# Mutating an antibody Fv against the KH domain of Mask

The target was the KH domain of the *Drosophila melanogaster* ankyrin repeat and KH domain-containing protein mask.

Target sequence: MTCKKVQVPVNAISRVIGRGGSNINAIRATTGAHIEVEKQGKNQSERCITIKGLTDATKQAHMLI

Starting Fv, numbered sequentially along each chain: VH: QVQLVQSGAEVKKPGASVKVSCRASGYSVKNSLISWVRQAPGQGLEWMGWITSYYEVTDYSQKLQGRVTMTTDTSTNTVYMELRTLQSDDTAVYYCAREPVPTEPGYIPGGMEVWGQGTTVTVSS VL: DVVMTQSPLSLPVTLGQPASISCRSSQSLVRPLLPTSVNWFQQGPGQSPRRLIYKVSNRGSGVPDRFSGSGSGTDFTLKISRVEAEDVGVYYCMQDTFSPDTFGGGTKVEIK

A model of the two together, with the target as the first chain:
């Protein structure tokens, strides 16, 4: 099991998650990775996405993001 | 069962702002994507943007970027759309529309399932 | 932005006869991980739009089975198998496959 944290610029977050979360939800379905879009933290210019799962699943999910 | 009830008609002068409310019943705004669409008199439908409260993310049309703000009040189950620096060509009926945020991986529900009754905003000098 | 072009702009119909409305996109609406999403709305005079069809071919709840949607790629169609008086109004296609959401220009359906 691996865990990756991906920082996404705030101006790109809507494209990454997609309409209503559709893109991030499709990535979950395709890869089987557990993906959480974290609440806006101290770094207001970026948003953190946490990816957990088997190494291949997390690598694939990271590439699709 | 799901209903969207919008605030009443408004008459504004150029340069003013308007804030239209959209109150949901039968479903939480937290689990909703709310779109805003406007229609000028005799014209077609124009997308303004959407807000997804669960992710705290908005997407605005490029034409309106900088003048529009969409917000959520989960305590009253209400979404707001504010349009600033009004001009006469902002005269339109403003609609909110809702679709659920999907919970099943890979599922999408299709856009704008349920519509509010519309709010007429008239901008005249 | 994806441009959705509807035809015809005006569609006079005879009660009980079929009607067909076309919507074409400026680019293919096929995408890798998600299905194509094209929706159809009906707006009666002085009324809010009502969703008839979603995701190309799915009828909404309470929508009569005389309405059907079809298409793929760039070419999408709404059909009414037997037009009734209550079917008058303006019909809009809308794609939400790619950002931003874009509507067709509308097709006015009226009884001749």
């Amino acid at each position: 099991m691996t865990c990756k944290k991906v920082q996404v610029p705030v101006n790109a977050i809507s494209r990454v998650i997609g309409r209503g979360g559709s893109n991030i939800n499709a990535i979950r379905a395709t890869t089987g990775a557990h993906i959480e879009v974290e609440k806006q933290g101290k770094n207001q210019s970026e948003r953190c996405i946490t990816i957990k799962g088997l190494t291949d699943a997390t690598k694939q999910a990271h590439m699709l993001i | 069962q799901v209903q969207l009830v919008q605030s009443g008609a408004e008459v504004k002068k150029p340069g003013a702002s308007v804030k239209v409310s959209c109150r949901a019943s039968g479903y939480s705004v937290k689990n909703s994507l709310i779109s805003w669409v406007r229609q000028a008199p005799g014209q077609g439908l124009e997308w303004m943007g959407w807000i997804t409260s669960y992710y705290e993310v908005t997407d605005y049309s490029q034409k309106l970027q900088g003048r529009v703000t969409m917000t959520t009040d989960t305590s009253t189950n209400t979404v707001y759309m504010e349009l600033r620096t009004l001009q006469s060509d902002d005269t339109a009926v403003y609609y909110c529309a809702r679709e659920p945020v999907p919970t099943e991986p890979g599922y999408i529900p299709g856009g704008m399932e349920v519509w509010g009754q519309g709010t007429t905003v008239t901008v005249s000098s | 932005d994806v441009v959705m072009t509807q035809s015809p702009l005006s569609l006079p119909v005879t009660l009980g006869q079929p009607a067909s409305i076309s919507c074409r996109s400026s680019q293919s609406l096929v995408r890798p991980l998600l299905p194509t999403s094209v929706n159809w709305f009906q707006q009666g005079p002085g009324q809010s739009p009502r969703r008839l069809i979603y995701k190309v071919s799915n009828r909404g709840s309470g929508v009569p089975d005389r309405f059907s949607g079809s298409g793929s790629g760039t070419d999408f169609t709404l059909k009414i198998s037997r037009v009734e008086a209550e079917d008058v109004g303006v019909y809009y296609c809308m794609q939400d496959t790619f950002s931003p959401d874009t509507f067709g220009g509308g097709t006015k359906v009226e009884i001749k």

None of these binders was made or assayed, so every structure and binding effect is a prediction.

## L:D101F

The first candidate put phenylalanine in place of L:Asp101, a CDR-L3 residue that formed a salt bridge with target Arg19 (only antibody residues carry a prefix, H: for heavy or L: for light). Predicted affinity fell sharply, and the starting design remained the template. No reliable pose emerged, although the loss of a charged partner for Arg19 was a plausible cause.

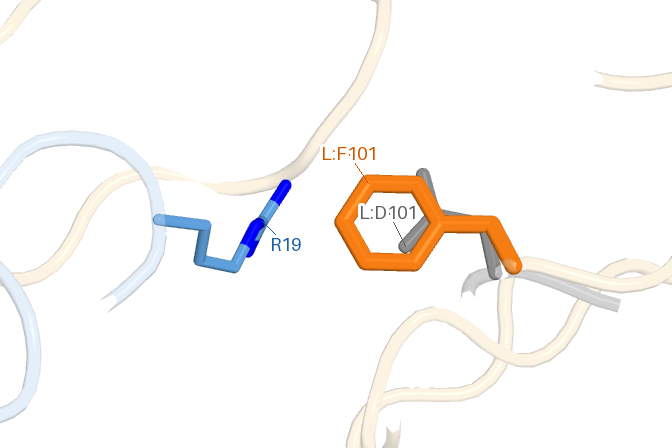
L:D101F beside Arg19, with the old side chain in gray, the new one in orange and the target in blue. The close-ups each come from a single predicted structure, whose polar contacts are dashed; the description keeps to bonds found in a majority of the models.

## H:L33Q, H:E56D, H:P102V and H:I108D

H:Leu33 in CDR-H1 lay against Arg19. The other three residues made only glancing contacts: H:Glu56 in CDR-H2 with Arg47 and, in CDR-H3, H:Pro102 with Gly20 and Asn25 and H:Ile108 with Ser22. This candidate was predicted to bind more tightly and became the template.

H:Gln33 kept the Arg19 contact and hydrogen-bonded to the Gly20 backbone, as did the main chain of H:Val102, which also rested on Asn25. H:Asp56 made a backbone hydrogen bond to Arg47, and H:Asp108 a salt bridge with Arg19. Polar groups probably suited this loop's charge and exposed backbone, but no single mutation could be credited.

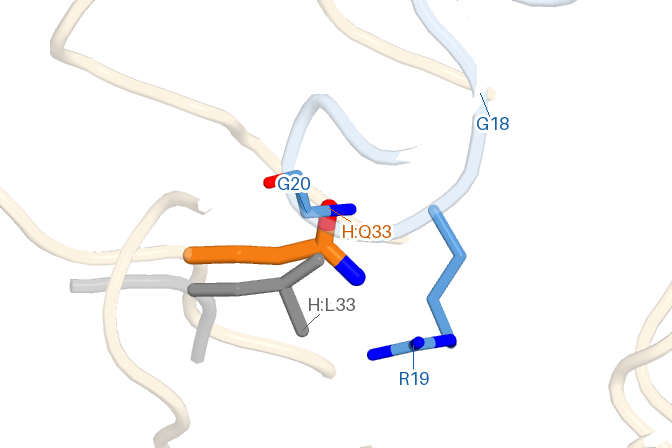
H:L33Q with target Gly18, Arg19 and Gly20.

## L:L33M

In the new template, L:Leu33 of CDR-L1 touched Leu64 on a target helix. Changing it to methionine was predicted to be harmless but brought no gain, so leucine stayed. The methionine lay against Ala26 and Ile27 instead, apparently trading one hydrophobic contact for a comparable one.

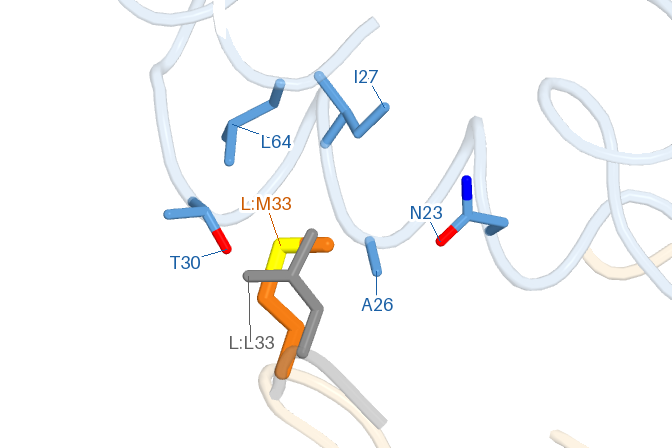
L:L33M among target Asn23, Ala26, Ile27, Thr30 and Leu64.

## H:Y55D, H:D56L, H:T58S and H:T103S

H:Tyr55 in CDR-H2 covered Ile17, Ile24 and Val37 and hydrogen-bonded to Arg28. Both it and H:Asp56 made backbone hydrogen bonds to Arg47, while H:Thr58 grazed Ser14 and H:Thr103 grazed Asn25. With all four mutated, predicted affinity was much lower, and the template was kept.

The complex could not be modelled with confidence. A carboxylate facing a hydrophobic patch was a reasonable suspect, though this candidate could not separate it from the other changes.

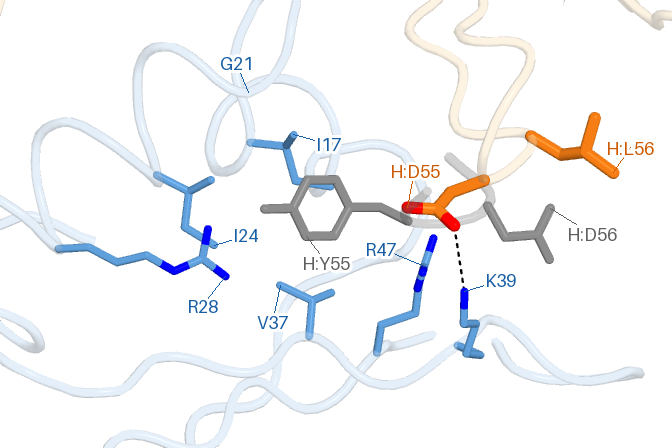
H:Y55D and H:D56L with target residues including Ile17, Ile24, Arg28, Val37 and Arg47.

## H:E99L, H:P105T, H:G110N and H:G111Y

These mutations all lay in CDR-H3, where H:Glu99 formed a salt bridge with Arg19, H:Pro105 rested on Ala29, and H:Gly110 and H:Gly111 just reached Arg19. The set was predicted to impair binding severely and was dropped.

H:Leu99 contacted Arg19 and Gly20 but could not pair with the charge, and the other three new residues held no consistent contact. H:Tyr55 also lost its bond to Arg28. The missing salt bridge may have combined with a loop distorted by the glycine replacements.

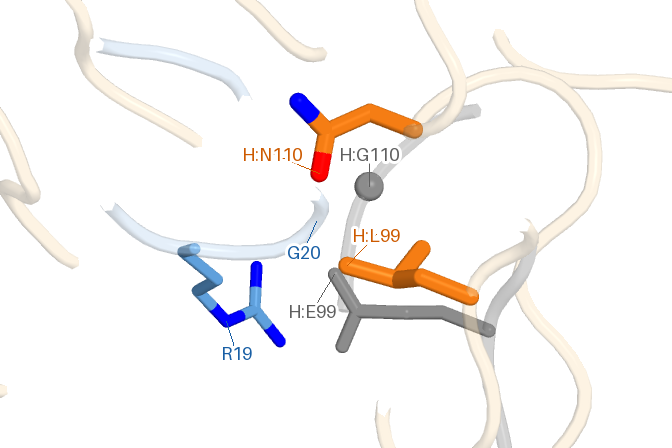
H:E99L and H:G110N near target Arg19 and Gly20.

## H:T52K, H:T58L, H:D59L and H:E99Q

In CDR-H2, H:Thr52 lay against Ile17 and H:Asp59 against Ser14, which H:Thr58 also brushed; H:Glu99 paired with Arg19. The candidate was predicted to bind far more weakly and was set aside.

There was no trustworthy pose to inspect. Removing two acids and adding a lysine made the binding surface more positive, which would be expected to disfavor the approach of Arg19.

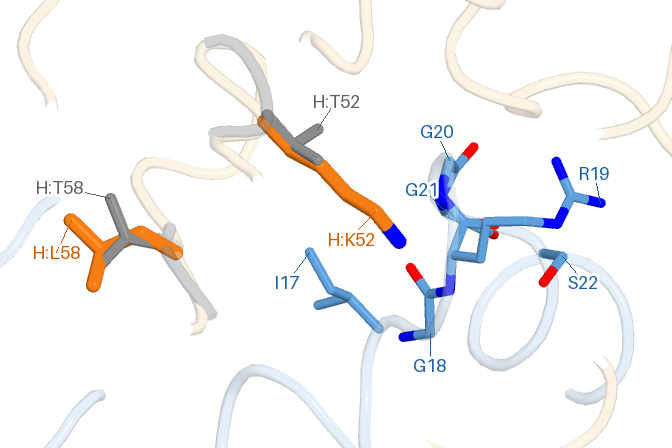
H:T52K and H:T58L laid onto the template's pose, beside target Ile17 through Ser22.

## H:D108F

Phenylalanine replaced H:Asp108, one of the salt-bridge partners of Arg19. Predicted affinity was essentially unchanged, and the template kept its aspartate.

The ring only skimmed Ser22. Meanwhile L:Asp101 regained a salt bridge with Arg19 that it lacked in the template, and H:Trp50 came against the same arginine. One acid seemed able to stand in for another.

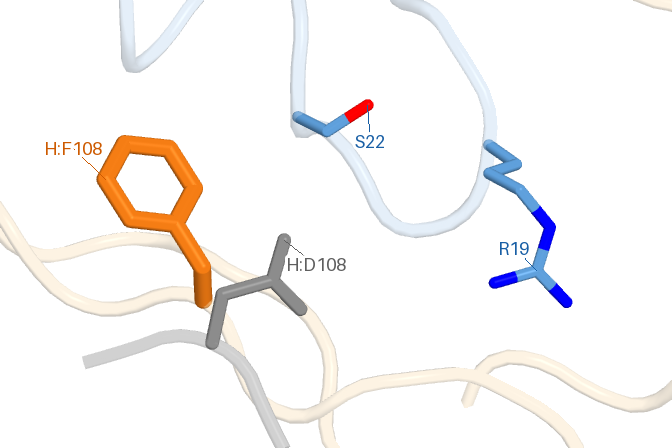
H:D108F with target Arg19 and Ser22.

## H:S28T

H:Ser28 in CDR-H1 had no persistent contact with the target. Threonine there was predicted to be neutral and was not retained. It made no steady contact either, so its extra methyl group presumably had nothing to act on.

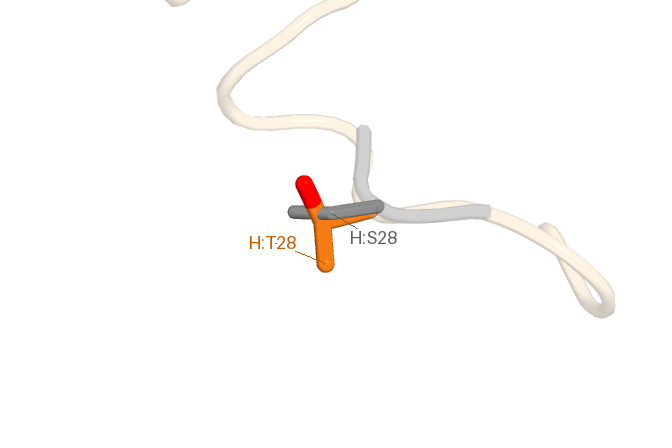
H:S28T, with no target residue near enough to draw.

## H:T52I

H:Thr52, which sat against Ile17, was changed to isoleucine. Predicted affinity increased, and the mutation joined the template.

H:Ile52 settled onto Gly20, while H:Trp50 lost its contact with Ile17. Glycine leaves the backbone accessible, and a larger, nonpolar side chain that kept threonine's beta branch may have covered that surface better.

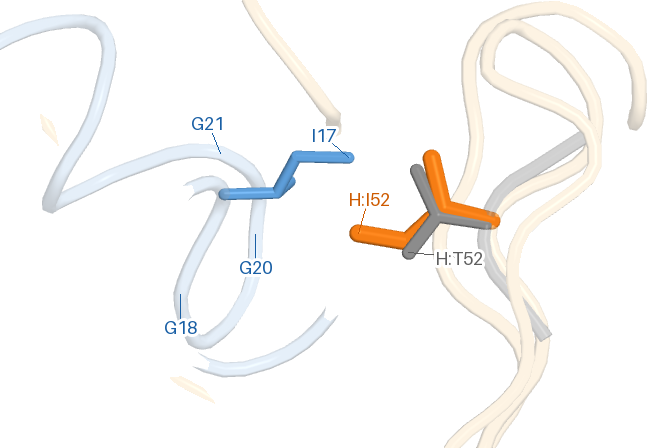
H:T52I beside target Ile17, Gly18, Gly20 and Gly21.

## H:Y55Q

Glutamine was tried at H:Tyr55, which now lay on Ile17 and Val37 and retained its bonds to Arg28 and Arg47. The change was predicted to be very harmful, so tyrosine stayed.

Of those contacts, only the backbone hydrogen bond to Arg47 survived. Glutamine apparently could supply neither the ring's broad hydrophobic face nor the reach to Arg28.

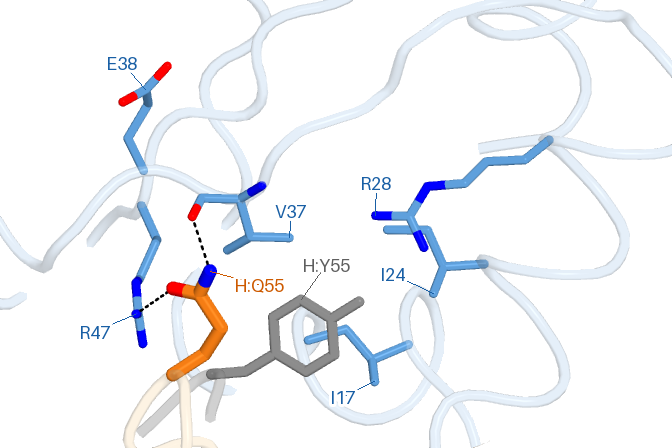
H:Y55Q with target Ile17, Ile24, Arg28, Val37, Glu38 and Arg47.

## H:Y55P, H:D59S, H:D108Q and H:G110F

This candidate changed H:Tyr55 on the Ile17 and Val37 patch, H:Asp59 on Ser14, H:Asp108 in its salt bridge with Arg19, and H:Gly110 at that arginine's edge. Predicted affinity decreased steeply, and none of the mutations was kept.

H:Pro55 held only Val37, H:Ser59 and H:Gln108 scarcely reached Ser14 and Ser22 respectively, and H:Phe110 found no stable partner. Since H:Asp108 had been replaceable earlier, losing the tyrosine seemed the likelier cause, though it was not isolated here.

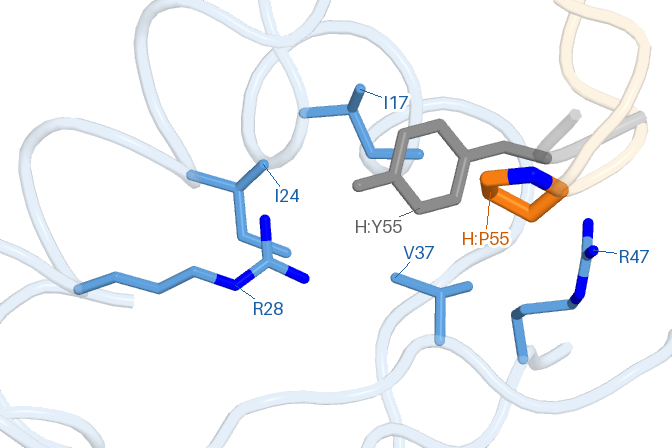
H:Y55P facing target Ile17, Ile24, Arg28, Val37 and Arg47.

## H:I52L, H:D56G, H:G111D and L:D96F

H:Ile52 covered Gly20, H:Asp56 and H:Gly111 lightly touched Arg47 and Arg19 respectively, and L:Asp96 in CDR-L3 formed a salt bridge with Arg19. Much weaker binding was predicted for the combination, leaving the template as it was.

H:Leu52 and H:Gly56 preserved their predecessors' contacts, while H:Asp111 did not engage the target. L:Phe96 still lay against Arg19, but its salt bridge was gone, as was that of H:Asp108. A renewed bridge from L:Asp101 may have been too little compensation.

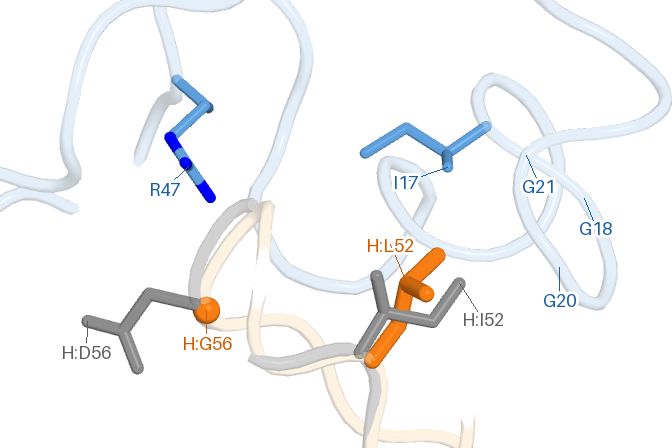
H:I52L and H:D56G with target Ile17, Gly18, Gly20, Gly21 and Arg47.

## H:V57P

H:Val57 in CDR-H2 nestled against Ile13, Ser14 and Ile17 on a target helix. Proline in its place was predicted to impair binding greatly and was not adopted.

H:Pro57 reached only Ile17. The branched valine probably fitted the helical surface better, and proline's constrained backbone may also have strained the CDR.

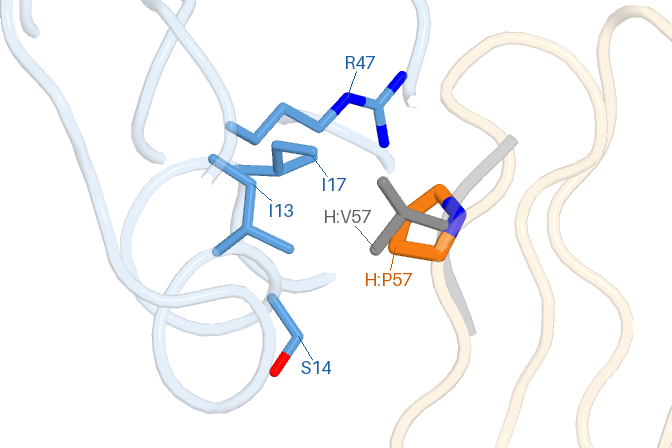
H:V57P next to target Ile13, Ser14, Ile17 and Arg47.

## H:G111W

H:Gly111, in marginal contact with Arg19, became tryptophan. Predicted affinity was lower, and the glycine was retained.

The indole made no lasting target contact, but the surroundings of Arg19 changed. The arginine exchanged its salt bridge with H:Asp108 for one with L:Asp101, lost its packing against H:Glu99 and lay near the like-charged L:Arg51. Bulk here probably disturbed the arginine's pocket indirectly.

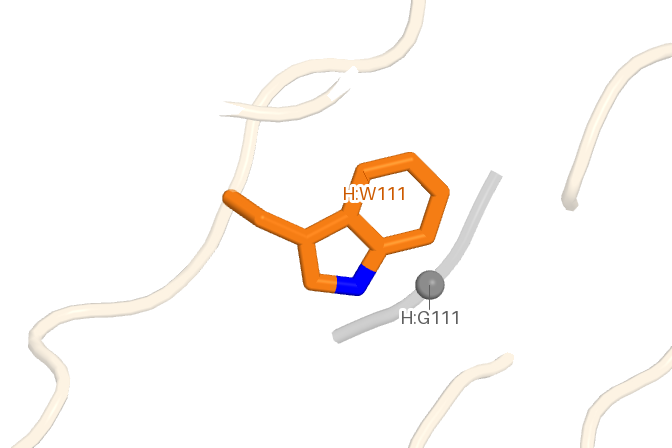
H:G111W, with the template laid onto the new pose and no target residue within drawing range.

## H:V102A

In this template, H:Val102 only brushed Gly20 and Asn25. Trimming it to alanine left predicted affinity about the same, and valine was carried on. H:Ala102 made a main-chain hydrogen bond with the Gly20 backbone, suggesting that the larger side chain added little.

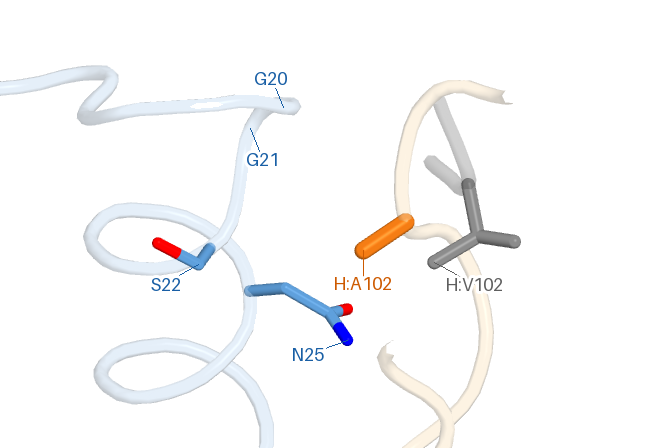
H:V102A near target Gly20, Gly21, Ser22 and Asn25.

## H:Y55D

Aspartate was now introduced on its own at H:Tyr55, the residue spanning Ile17, Val37 and Arg28. A large decrease in affinity was predicted, and the template stood.

Like glutamine, aspartate kept just the backbone bond to Arg47, and nearby H:Val57 lost Ile13 as well. This supported the earlier suspicion that a short, charged side chain was a poor match for the hydrophobic patch.

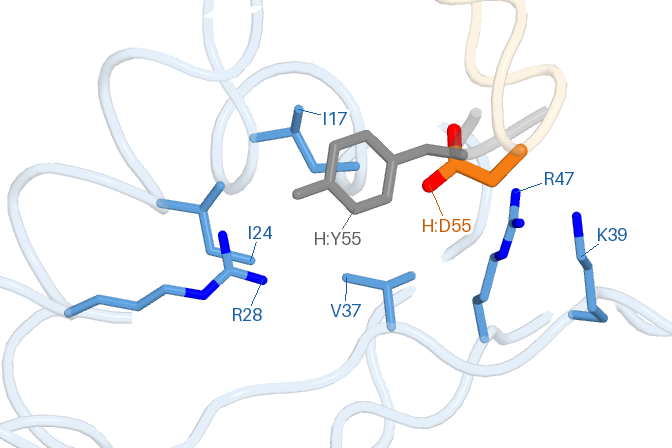
H:Y55D with target Ile17, Ile24, Arg28, Val37, Lys39 and Arg47.

## L:D101F on the updated template

The first mutation was repeated in a template where L:Asp101 no longer had a stable target contact. This time it was predicted to improve binding, and it was kept.

L:Phe101 lay against Arg19, and H:Asp59 gained a hydrogen bond to Ser14. With H:Glu99, H:Asp108 and L:Asp96 pairing with the arginine, the position was probably free to offer an aromatic surface. H:Asp108 was the likeliest reason for the reversal, although all the accumulated mutations distinguished the two backgrounds.

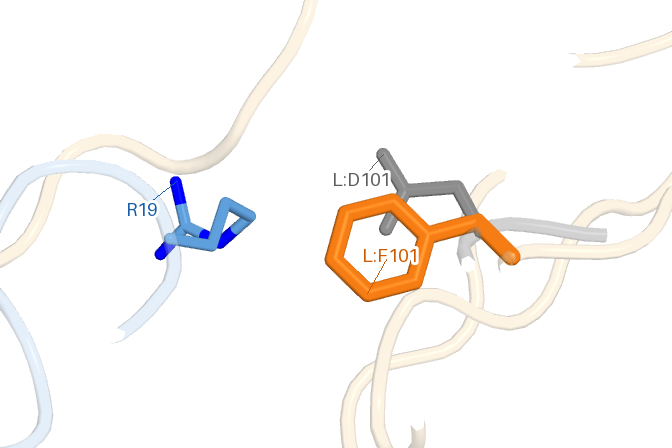
L:D101F in the updated template, beside target Arg19.

## The resulting design and what the target wanted

The best design carried H:L33Q, H:T52I, H:E56D, H:P102V, H:I108D and L:D101F, and was predicted to bind far more tightly than the starting Fv, in a confidently modelled complex.

Final sequence: VH: QVQLVQSGAEVKKPGASVKVSCRASGYSVKNSQISWVRQAPGQGLEWMGWIISYYDVTDYSQKLQGRVTMTTDTSTNTVYMELRTLQSDDTAVYYCAREPVVTEPGYDPGGMEVWGQGTTVTVSS VL: DVVMTQSPLSLPVTLGQPASISCRSSQSLVRPLLPTSVNWFQQGPGQSPRRLIYKVSNRGSGVPDRFSGSGSGTDFTLKISRVEAEDVGVYYCMQDTFSPFTFGGGTKVEIK

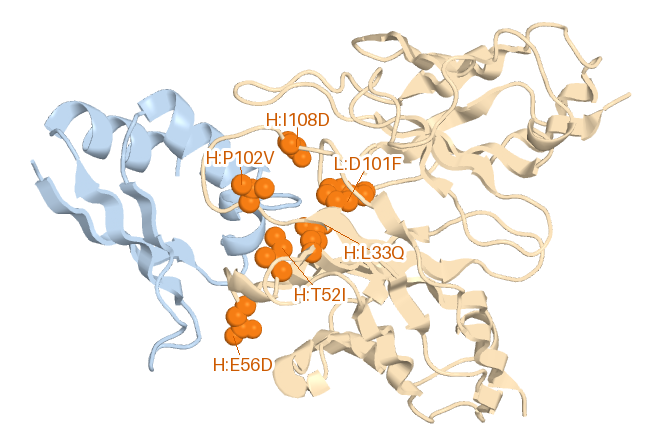
The whole final complex, with the target in pale blue, the binder in pale orange and the side chains that differ from the start as orange spheres.

The predictions favored an acidic pocket around Arg19, built from H:Glu99, L:Asp96 and a further aspartate at either H:108 or L:101. With H:Asp108 present, they preferred phenylalanine at L:101. The adjacent Gly20 was well served by nonpolar cover from H:Ile52, and its backbone bonded to H:Gln33, whose individual contribution was never isolated.

They also favored hydrophobic contact from CDR-H2: tyrosine at H:55 to cover Ile17 and Val37 while bonding to Arg28, and valine at H:57 against Ile13, Ser14 and Ile17. Conservative changes at H:28, H:102 and L:33 made little difference. The changes to avoid, by these predictions, were smaller polar residues at H:55, proline at H:57, bulk at H:111, and removing an acid from around Arg19 when no other could take its place.